# Designing a minibinder against a filamentous hemagglutinin, one substitution at a time

The target is filamentous hemagglutinin from the plant pathogen Xanthomonas vasicola; the sequence used here may be only one domain of it. Proteins of this family are large, secreted, repetitive adhesins that help bacteria stick to surfaces. All the structures and all the binding outcomes below are computed by prediction models, and none has been measured in a laboratory.

Target sequence: MDNGGALLAGANFDAHVLGTLTNTGSIAGRQLVSLDAGRIEHLGGRISGNQVALTSASDIDIQGRACER

The binder is a 94-residue minibinder.

Starting binder sequence: DDDDSSHVDFTFKIKKEGDLRRIEVTARSKGKTRTFKETARGTKKPKLILMRRATKDGGLIKEILFITDDTTVPFELVFDKKNKLKEFTPRLIN

The predicted pose of the binder on its target:
């Protein structure tokens, strides 16, 4: 699963992916964002929530940049 | 958006090697790199929990928990209101 756009949920966003989850876009929920995949790659973009839980059957690789104005 | 070079690049990695979980956290700001590495043992899927809260002065705290079976390896990233990394501290919490 590749996300380069926006995936928006109300309170909770919940995704279960058997293969690799690759995110370069936005994933949001007001409370919980939960991602469970065979491998998780977040290569920029945004995952927004009060709590973000990432579970992987193998590797988790998160790269990000924090710039704020 | 930022109007100059004020940014923090970060990497959170967990590599699963059999029953070992190799954890690496890197934060880079203004050419300075801070790295923390840890190894934990587990049989369950590696899990990463990220929690955020605003400070009263407009800053941000990101708490990161790397969780294996019965082991938790916490980190705290503290950003000021200009989104600069003030603090990169591994902590134990239970």

## The site

The site combines strand edges with loops. Target residues 51 to 56 and 60 to 62 lie in strands, and the loops around them include Ala57 to Asp59 and Gln63 to Arg69. The strands offer exposed backbone and aliphatic side chains (Val52, Leu54, Ile60, Ile62), while the loops bring charge through Arg65, Glu68 and Arg69.

The binder answers with two strands of its own. In strand 1, Phe10, Phe12 and Ile14 pair backbone to backbone with target Gly64, Ile62 and Ile60. In strand 4, Pro46, Leu48 and Leu50 do the same with target Ser56, Leu54 and Val52. Each mutant below is compared with the parent sequence, the best design so far, and replaces it only if its predicted affinity is better.

## Asp1 to Pro

Changing Asp1 to Pro is predicted to be harmless. Asp1 sits in the binder's loose N-terminal loop, where it only grazes target Arg69, and Pro1 makes no lasting contact at all. Opposite charges could attract here, but so slight a contact probably contributes little. The parent sequence stays as it is.

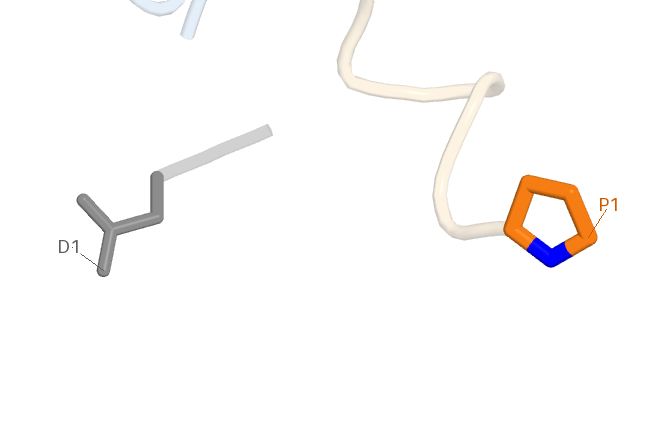
Close-up of Asp1 to Pro, old binder laid onto the new pose, with the old side chain gray and the new one orange; no target residue (blue in these close-ups) is near enough to be drawn. Throughout, dashed lines are the polar contacts of just the one model drawn; some don't hold up in repeat predictions, and the text doesn't count them.

## Leu48 to Trp

Changing Leu48 to Trp is predicted to be very harmful. Leu48 lies in the middle of strand 4, paired through its backbone with target Leu54 and resting its side chain against Leu54 and Ile60. With Trp48 the model finds no placement it trusts, so no new contacts can be described. Trp is greasy too, so its much greater size is the likelier problem. The substitution is dropped.

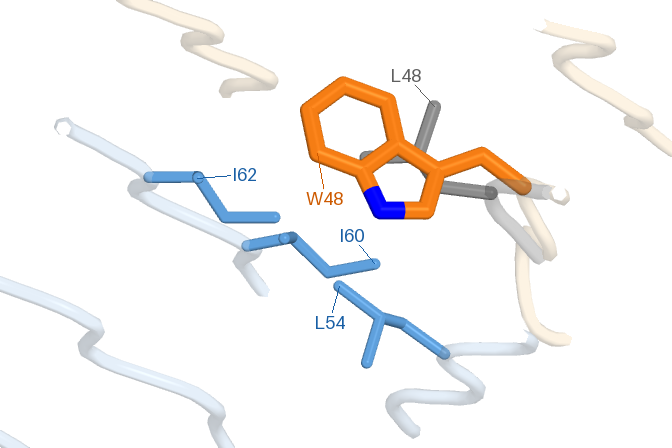
Close-up of Leu48 to Trp, with target residues Leu54, Ile60 and Ile62.

## Lys45 to Asn

Changing Lys45 to Asn is predicted to be harmless. Lys45, in the loop before strand 4, forms a salt bridge with target Asp36 and lies along Thr55, Ser56 and Ala57. Asn45 gives up the salt bridge and the Thr55 contact but stays against Ser56 and Ala57. Elsewhere, the side chain of the binder's Lys16 gains a hydrogen bond to the backbone of Ala57, which may offset part of the loss. Lys45 remains in the parent sequence.

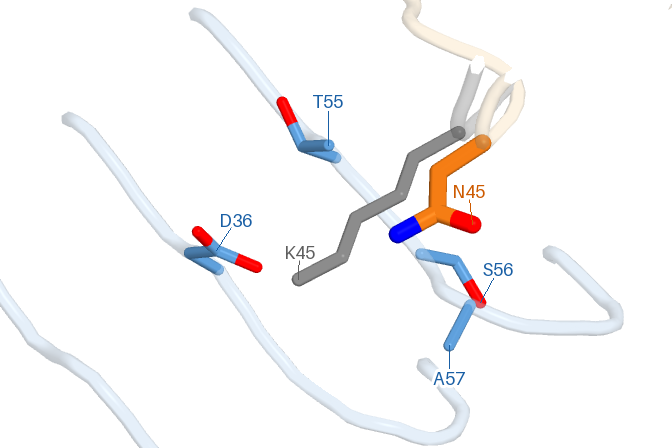
Close-up of Lys45 to Asn, with target residues Asp36, Thr55, Ser56 and Ala57.

## Asp1 to Gln with Leu48 to Asn

This mutant pairs Asp1 to Gln with Leu48 to Asn, and its predicted affinity falls steeply. Asp1 only skims target Arg69, whereas Leu48 sits against Leu54 and Ile60. The mutant's pose is too uncertain to read contacts from. A polar Asn is a poor match for those aliphatic neighbors, which may explain the drop, though the pair is not tested apart. Neither substitution is kept.

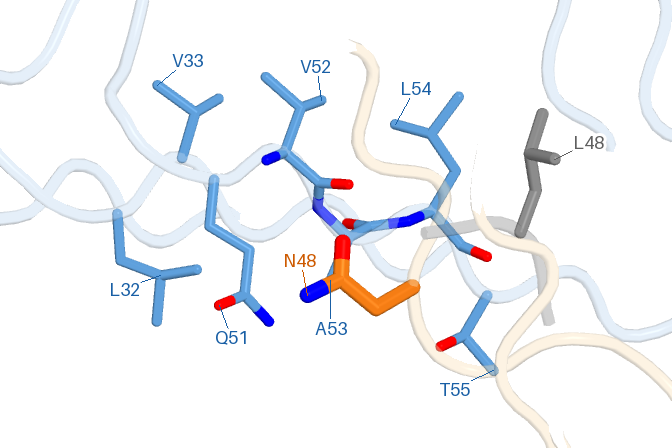
Close-up of Leu48 to Asn, laid onto the earlier design's pose, with target residues including Val52, Leu54 and Thr55.

## Asp2 to Glu

Changing Asp2 to Glu is predicted to be harmless. Asp2, in the N-terminal loop, has only a fleeting contact with target Arg69, and Glu2 has none that lasts. The charge is the same and the side chain slightly longer, so little change is expected at this edge. The binder's Leu50 also picks up a contact with target Leu54, with no clear effect on the prediction. Asp2 stays.

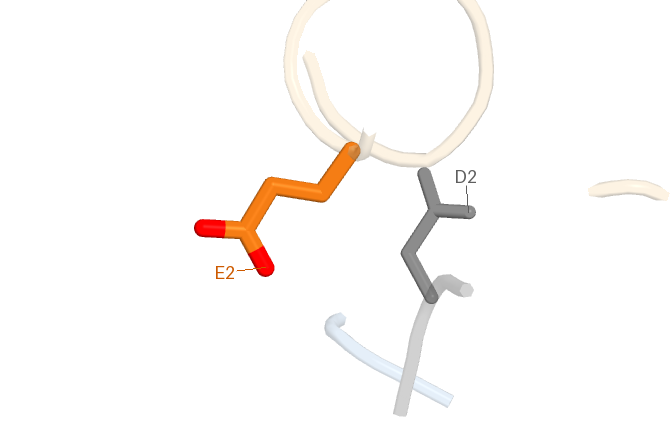
Close-up of Asp2 to Glu, old binder laid onto the new pose; no target residue is near enough to be drawn.

## Asn83 to Gly

Changing Asn83 to Gly is predicted to be harmless. The side chain of Asn83, a loop residue, hydrogen-bonds to the backbone of target Ala66 and touches Cys67 and Glu68. Gly83 has no side chain to do this and keeps only a faint contact with Glu68. The contacts alone would suggest a cost, and they don't explain why none is predicted. Asn83 stays in the parent sequence.

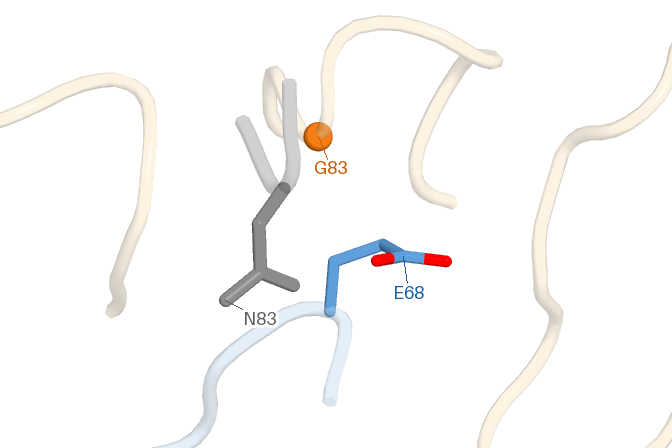
Close-up of Asn83 to Gly, old binder laid onto the new pose, with target residue Glu68.

## Leu48 to Tyr with Ile49 to Leu

This mutant joins Leu48 to Tyr and Ile49 to Leu, two neighbors in strand 4. The combination is predicted to be harmful. In the parent sequence Leu48 covers target Leu54 and Ile60, while Ile49 rests on Gln51. The mutant has no reliable pose. Tyr48 is larger and more polar than Leu, which may not suit the aliphatic surface, but the share owed to Leu49 is unknown. Both changes are set aside.

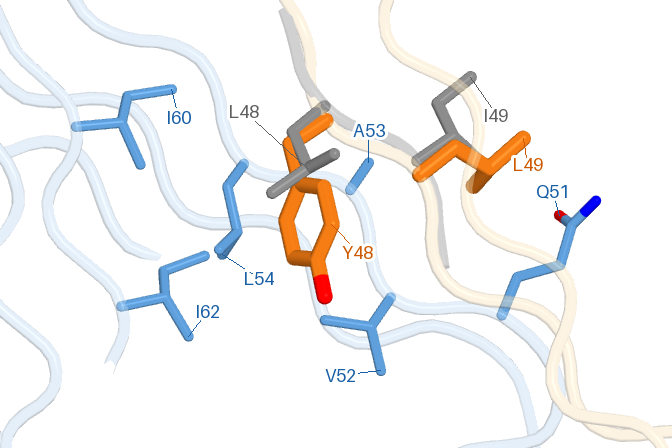
Close-up of Leu48 to Tyr and Ile49 to Leu, with target residues including Gln51, Leu54 and Ile60.

## Lys16 to Glu with Leu50 to Gln

Here Lys16 to Glu in strand 1 comes together with Leu50 to Gln in strand 4, and predicted affinity falls. Lys16 lies against target Ser58 and uses its backbone to hydrogen-bond to Asp59; Leu50 pairs with Val52 and covers its side chain. No dependable pose replaces these contacts. Glu16 would bring negative charge close to Asp59, and Gln50 would set a polar group against Val52, so either could contribute. The parent sequence is unchanged.

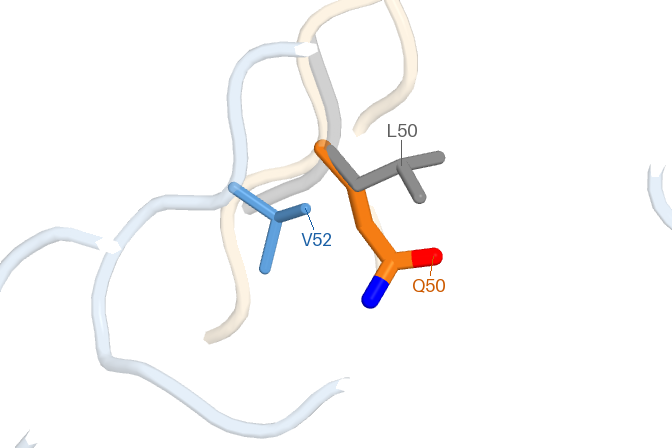
Close-up of Leu50 to Gln, with target residue Val52.

## Ser6 to Trp with Phe79 to Val

This mutant carries Ser6 to Trp in the N-terminal loop and Phe79 to Val in strand 6. Together they are predicted to be harmful. Ser6 lightly touches target Ala66 and Cys67, and Phe79 rests against Ala66. The new pose is not trustworthy enough to show what follows. One change adds bulk beside the target's loop and the other removes it, and the result can't be assigned to either. Both are discarded.

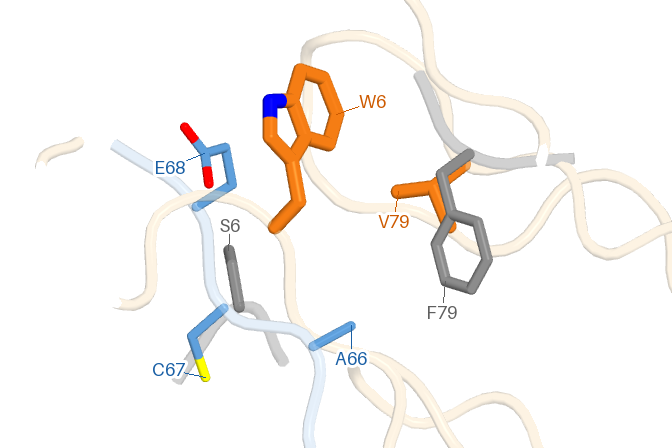
Close-up of Ser6 to Trp and Phe79 to Val, laid onto the earlier design's pose, with target residues Ala66, Cys67 and Glu68.

## Pro46 to His

Changing Pro46 to His is predicted to be helpful. Pro46, at the start of strand 4, offers only a backbone hydrogen bond to target Ser56. His46 keeps that bond, lies against Ser56, Ser58 and Ile60, and adds a side-chain hydrogen bond to the backbone of Ser58. A polar ring plausibly suits a spot lined by serines and exposed backbone. Nearby, the binder's His7 trades its Cys67 contact for a hydrogen bond with Arg65, and its Arg52 reaches Arg69. His46 joins the parent sequence.

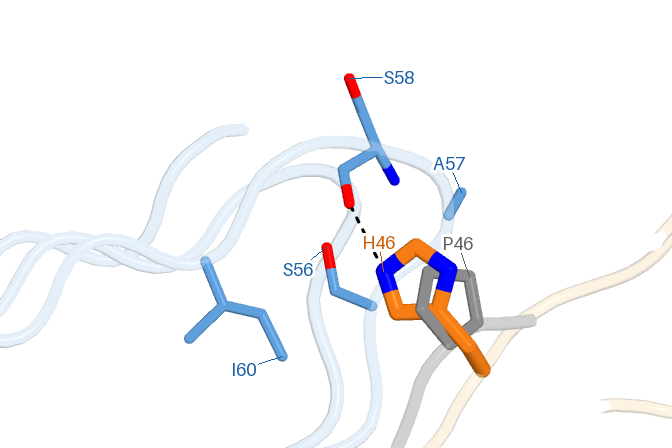
Close-up of Pro46 to His, with target residues Ser56, Ala57, Ser58 and Ile60.

## Lys16 to Asn with Leu48 to Tyr

This mutant combines Lys16 to Asn and Leu48 to Tyr, and its predicted affinity falls sharply. Lys16 touches target Ser58 and bonds through its backbone to Asp59, while Leu48 pairs with Leu54 and covers it. The model offers no convincing pose for the mutant. The loss of a positive charge near Asp59 and the bulkier, more polar Tyr48 are both plausible causes, and they can't be separated. The parent sequence, with His46, carries on.

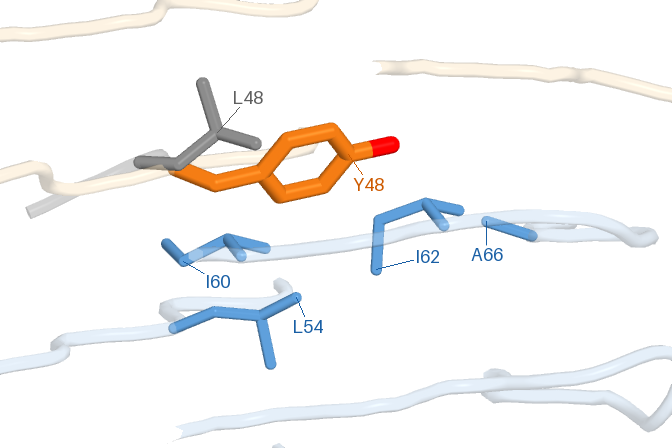
Close-up of Leu48 to Tyr, with target residues Leu54, Ile60, Ile62 and Ala66.

## Phe10 to Tyr with Leu60 to Ser

In this mutant, Phe10 to Tyr in strand 1 accompanies Leu60 to Ser in strand 5. The pair is predicted to be helpful. Phe10 bonds to target Gly64 through its backbone and touches Ala66. Tyr10 keeps the backbone bond, and its ring now lies against Gly64 and Arg65. Residue 60 has no steady target contact before or after. Tyr keeps the aromatic ring and adds a hydroxyl, which may suit this polar loop, but Ser60 could also contribute indirectly. Both substitutions are carried forward.

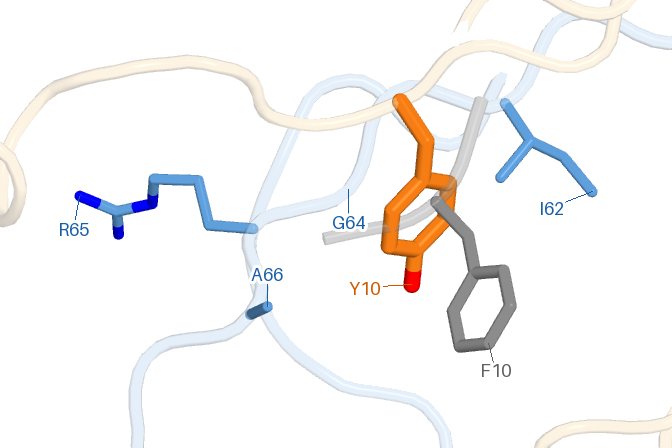
Close-up of Phe10 to Tyr, with target residues Ile62, Gly64, Arg65 and Ala66.

## Asp9 to Thr with Leu50 to Val

This mutant pairs Asp9 to Thr with Leu50 to Val, and predicted affinity falls. Asp9 makes only light contact with target Gly64, Arg65 and Ala66, and Thr9 keeps most of it. Val50 preserves the backbone pairing with Val52 but loses the side-chain contact, and the binder's Leu48 comes away from Ile60. The shorter Val side chain may leave a gap, though the loss of negative charge near Arg65 can't be excluded. The parent sequence keeps Asp9 and Leu50.

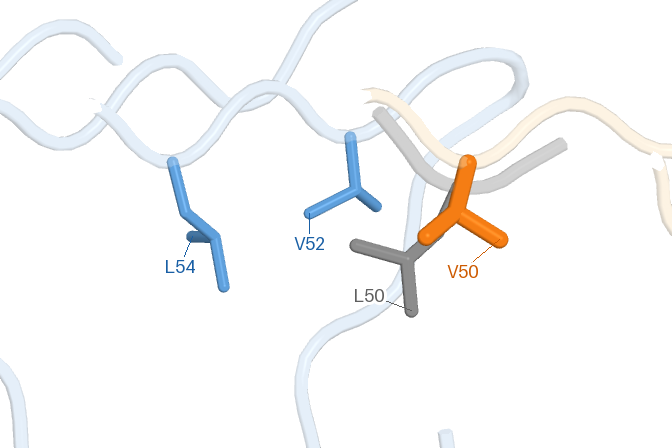
Close-up of Leu50 to Val, with target residues Val52 and Leu54.

## Ile14 to Trp with Leu48 to Lys

Here Ile14 to Trp in strand 1 is joined by Leu48 to Lys in strand 4, and the mutant is predicted to be very harmful. Ile14 pairs with target Ile60 and covers it, and Leu48 covers both Leu54 and Ile60. No believable pose emerges. A charged Lys among aliphatic side chains is a likely handicap, and the bulk of Trp14 may be another. Neither is retained.

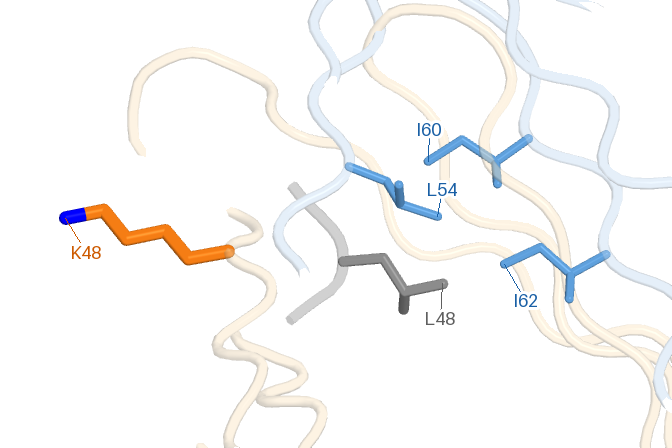
Close-up of Leu48 to Lys, laid onto the earlier design's pose, with target residues Leu54, Ile60 and Ile62.

## His7 to Ser with Phe12 to Leu

This mutant brings together His7 to Ser in the N-terminal loop and Phe12 to Leu in strand 1. The pair is predicted to be helpful. His7 only brushes target Arg65, and Ser7 has no steady contact. Leu12 keeps the backbone pairing with Ile62 and now also rests its side chain on it, perhaps because a smaller aliphatic group fits better there. The side chain of the binder's Lys62 gains a hydrogen bond to the backbone of Ala66, while Leu50 loses its contact with Val52. Both changes enter the parent sequence, their separate effects unknown.

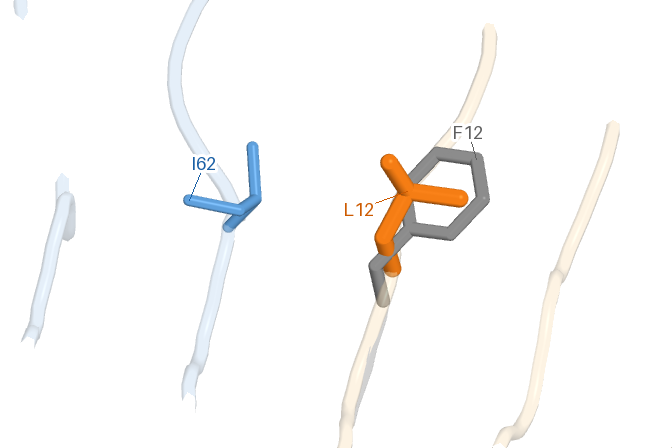
Close-up of Phe12 to Leu, with target residue Ile62.

## Thr11 to Ser with Lys13 to His

This mutant carries Thr11 to Ser and Lys13 to His, both in strand 1, and is predicted to be harmless. Ser11 stays against target Gln63, just as Thr11 does. Lys13 lies along Asp61; His13 instead hydrogen-bonds to Asp61 and reaches Gln63. Polar side chains serve at both positions before and after, which may be why little changes. With no predicted gain, the parent sequence stands.

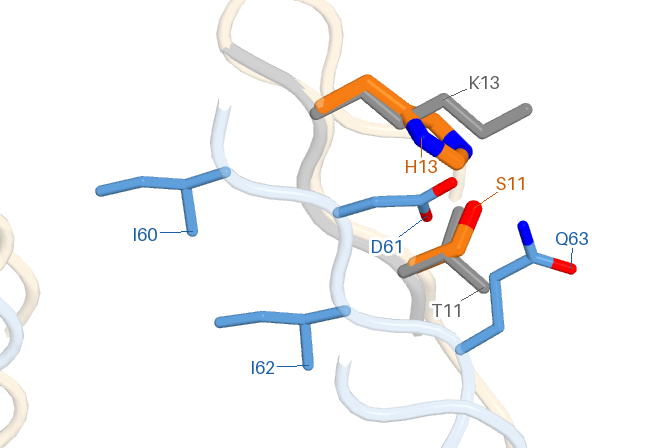
Close-up of Thr11 to Ser and Lys13 to His, with target residues Ile60, Asp61, Ile62 and Gln63.

## Leu48 to Phe with Met51 to Ala

This mutant combines Leu48 to Phe and Met51 to Ala in strand 4, and predicted affinity falls steeply. Phe48 keeps its backbone pairing with target Leu54 and its contact with Ile60, but its side chain no longer covers Leu54. Ala51 has only light contact where Met51 rests on Gln51. The binder's Lys62 also loses its contacts with Ala66 and Cys67. The rigid ring of Phe may fit less well than Leu, but Ala51 may share the blame. The parent sequence is kept.

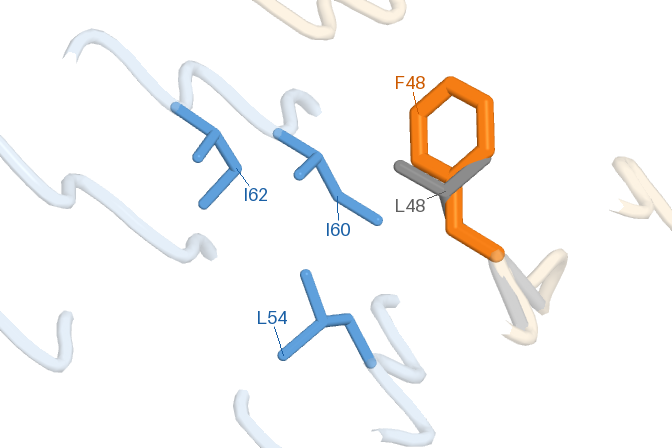
Close-up of Leu48 to Phe, with target residues Leu54, Ile60 and Ile62.

## The best design

The best design carries Ser7, Tyr10, Leu12, His46 and Ser60, and its predicted affinity is far better than that of the starting sequence.

Best binder sequence: DDDDSSSVDYTLKIKKEGDLRRIEVTARSKGKTRTFKETARGTKKHKLILMRRATKDGGSIKEILFITDDTTVPFELVFDKKNKLKEFTPRLIN

In its predicted complex, the side chain of Tyr10 hydrogen-bonds to the backbone of target Ala66, and the binder's Lys62 does the same while forming a salt bridge with Glu68.

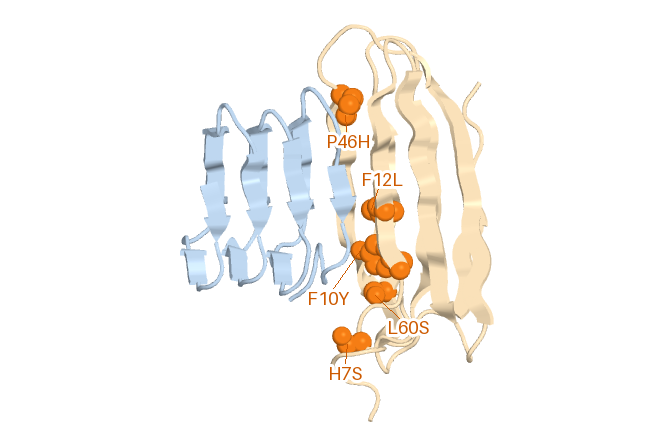
The whole complex, target pale blue and binder pale orange, with the side chains that differ from the start as orange spheres.

## What this target wants from a binder

The predictions favor a binder that lays two strands along the target and fills the space between them with aliphatic side chains of modest size. Position 48 is the most demanding, facing target Leu54 and Ile60. Leu is the best residue tried there: Trp alone is predicted to be very harmful, and every mutant with Asn, Tyr, Lys or Phe also does worse, though always with a second substitution. Leu also looks best at position 50, near Val52, since the mutants with Gln and Val both lose predicted affinity, again in pairs. Leu at position 12, against Ile62, and Ile at position 14, against Ile60, fit the same pattern, with less certainty.

Around that core, polar groups that reach the target's backbone are favored. His46 has the clearest support because it is tested alone. Tyr10 is promising beside Gly64 and Arg65, although it arrives with Ser60. Lys16 is worth keeping near Ser58 and Asp59, as both mutants that replace it do worse, but each also alters a strand 4 leucine.

The edges are more forgiving. Single substitutions at positions 1, 2, 45 and 83 are predicted to be harmless, even where a salt bridge or hydrogen bond disappears, and so is the polar exchange at 11 and 13. What the predictions advise against most is bulk, polarity or charge at position 48, and shortened or polar side chains at position 50.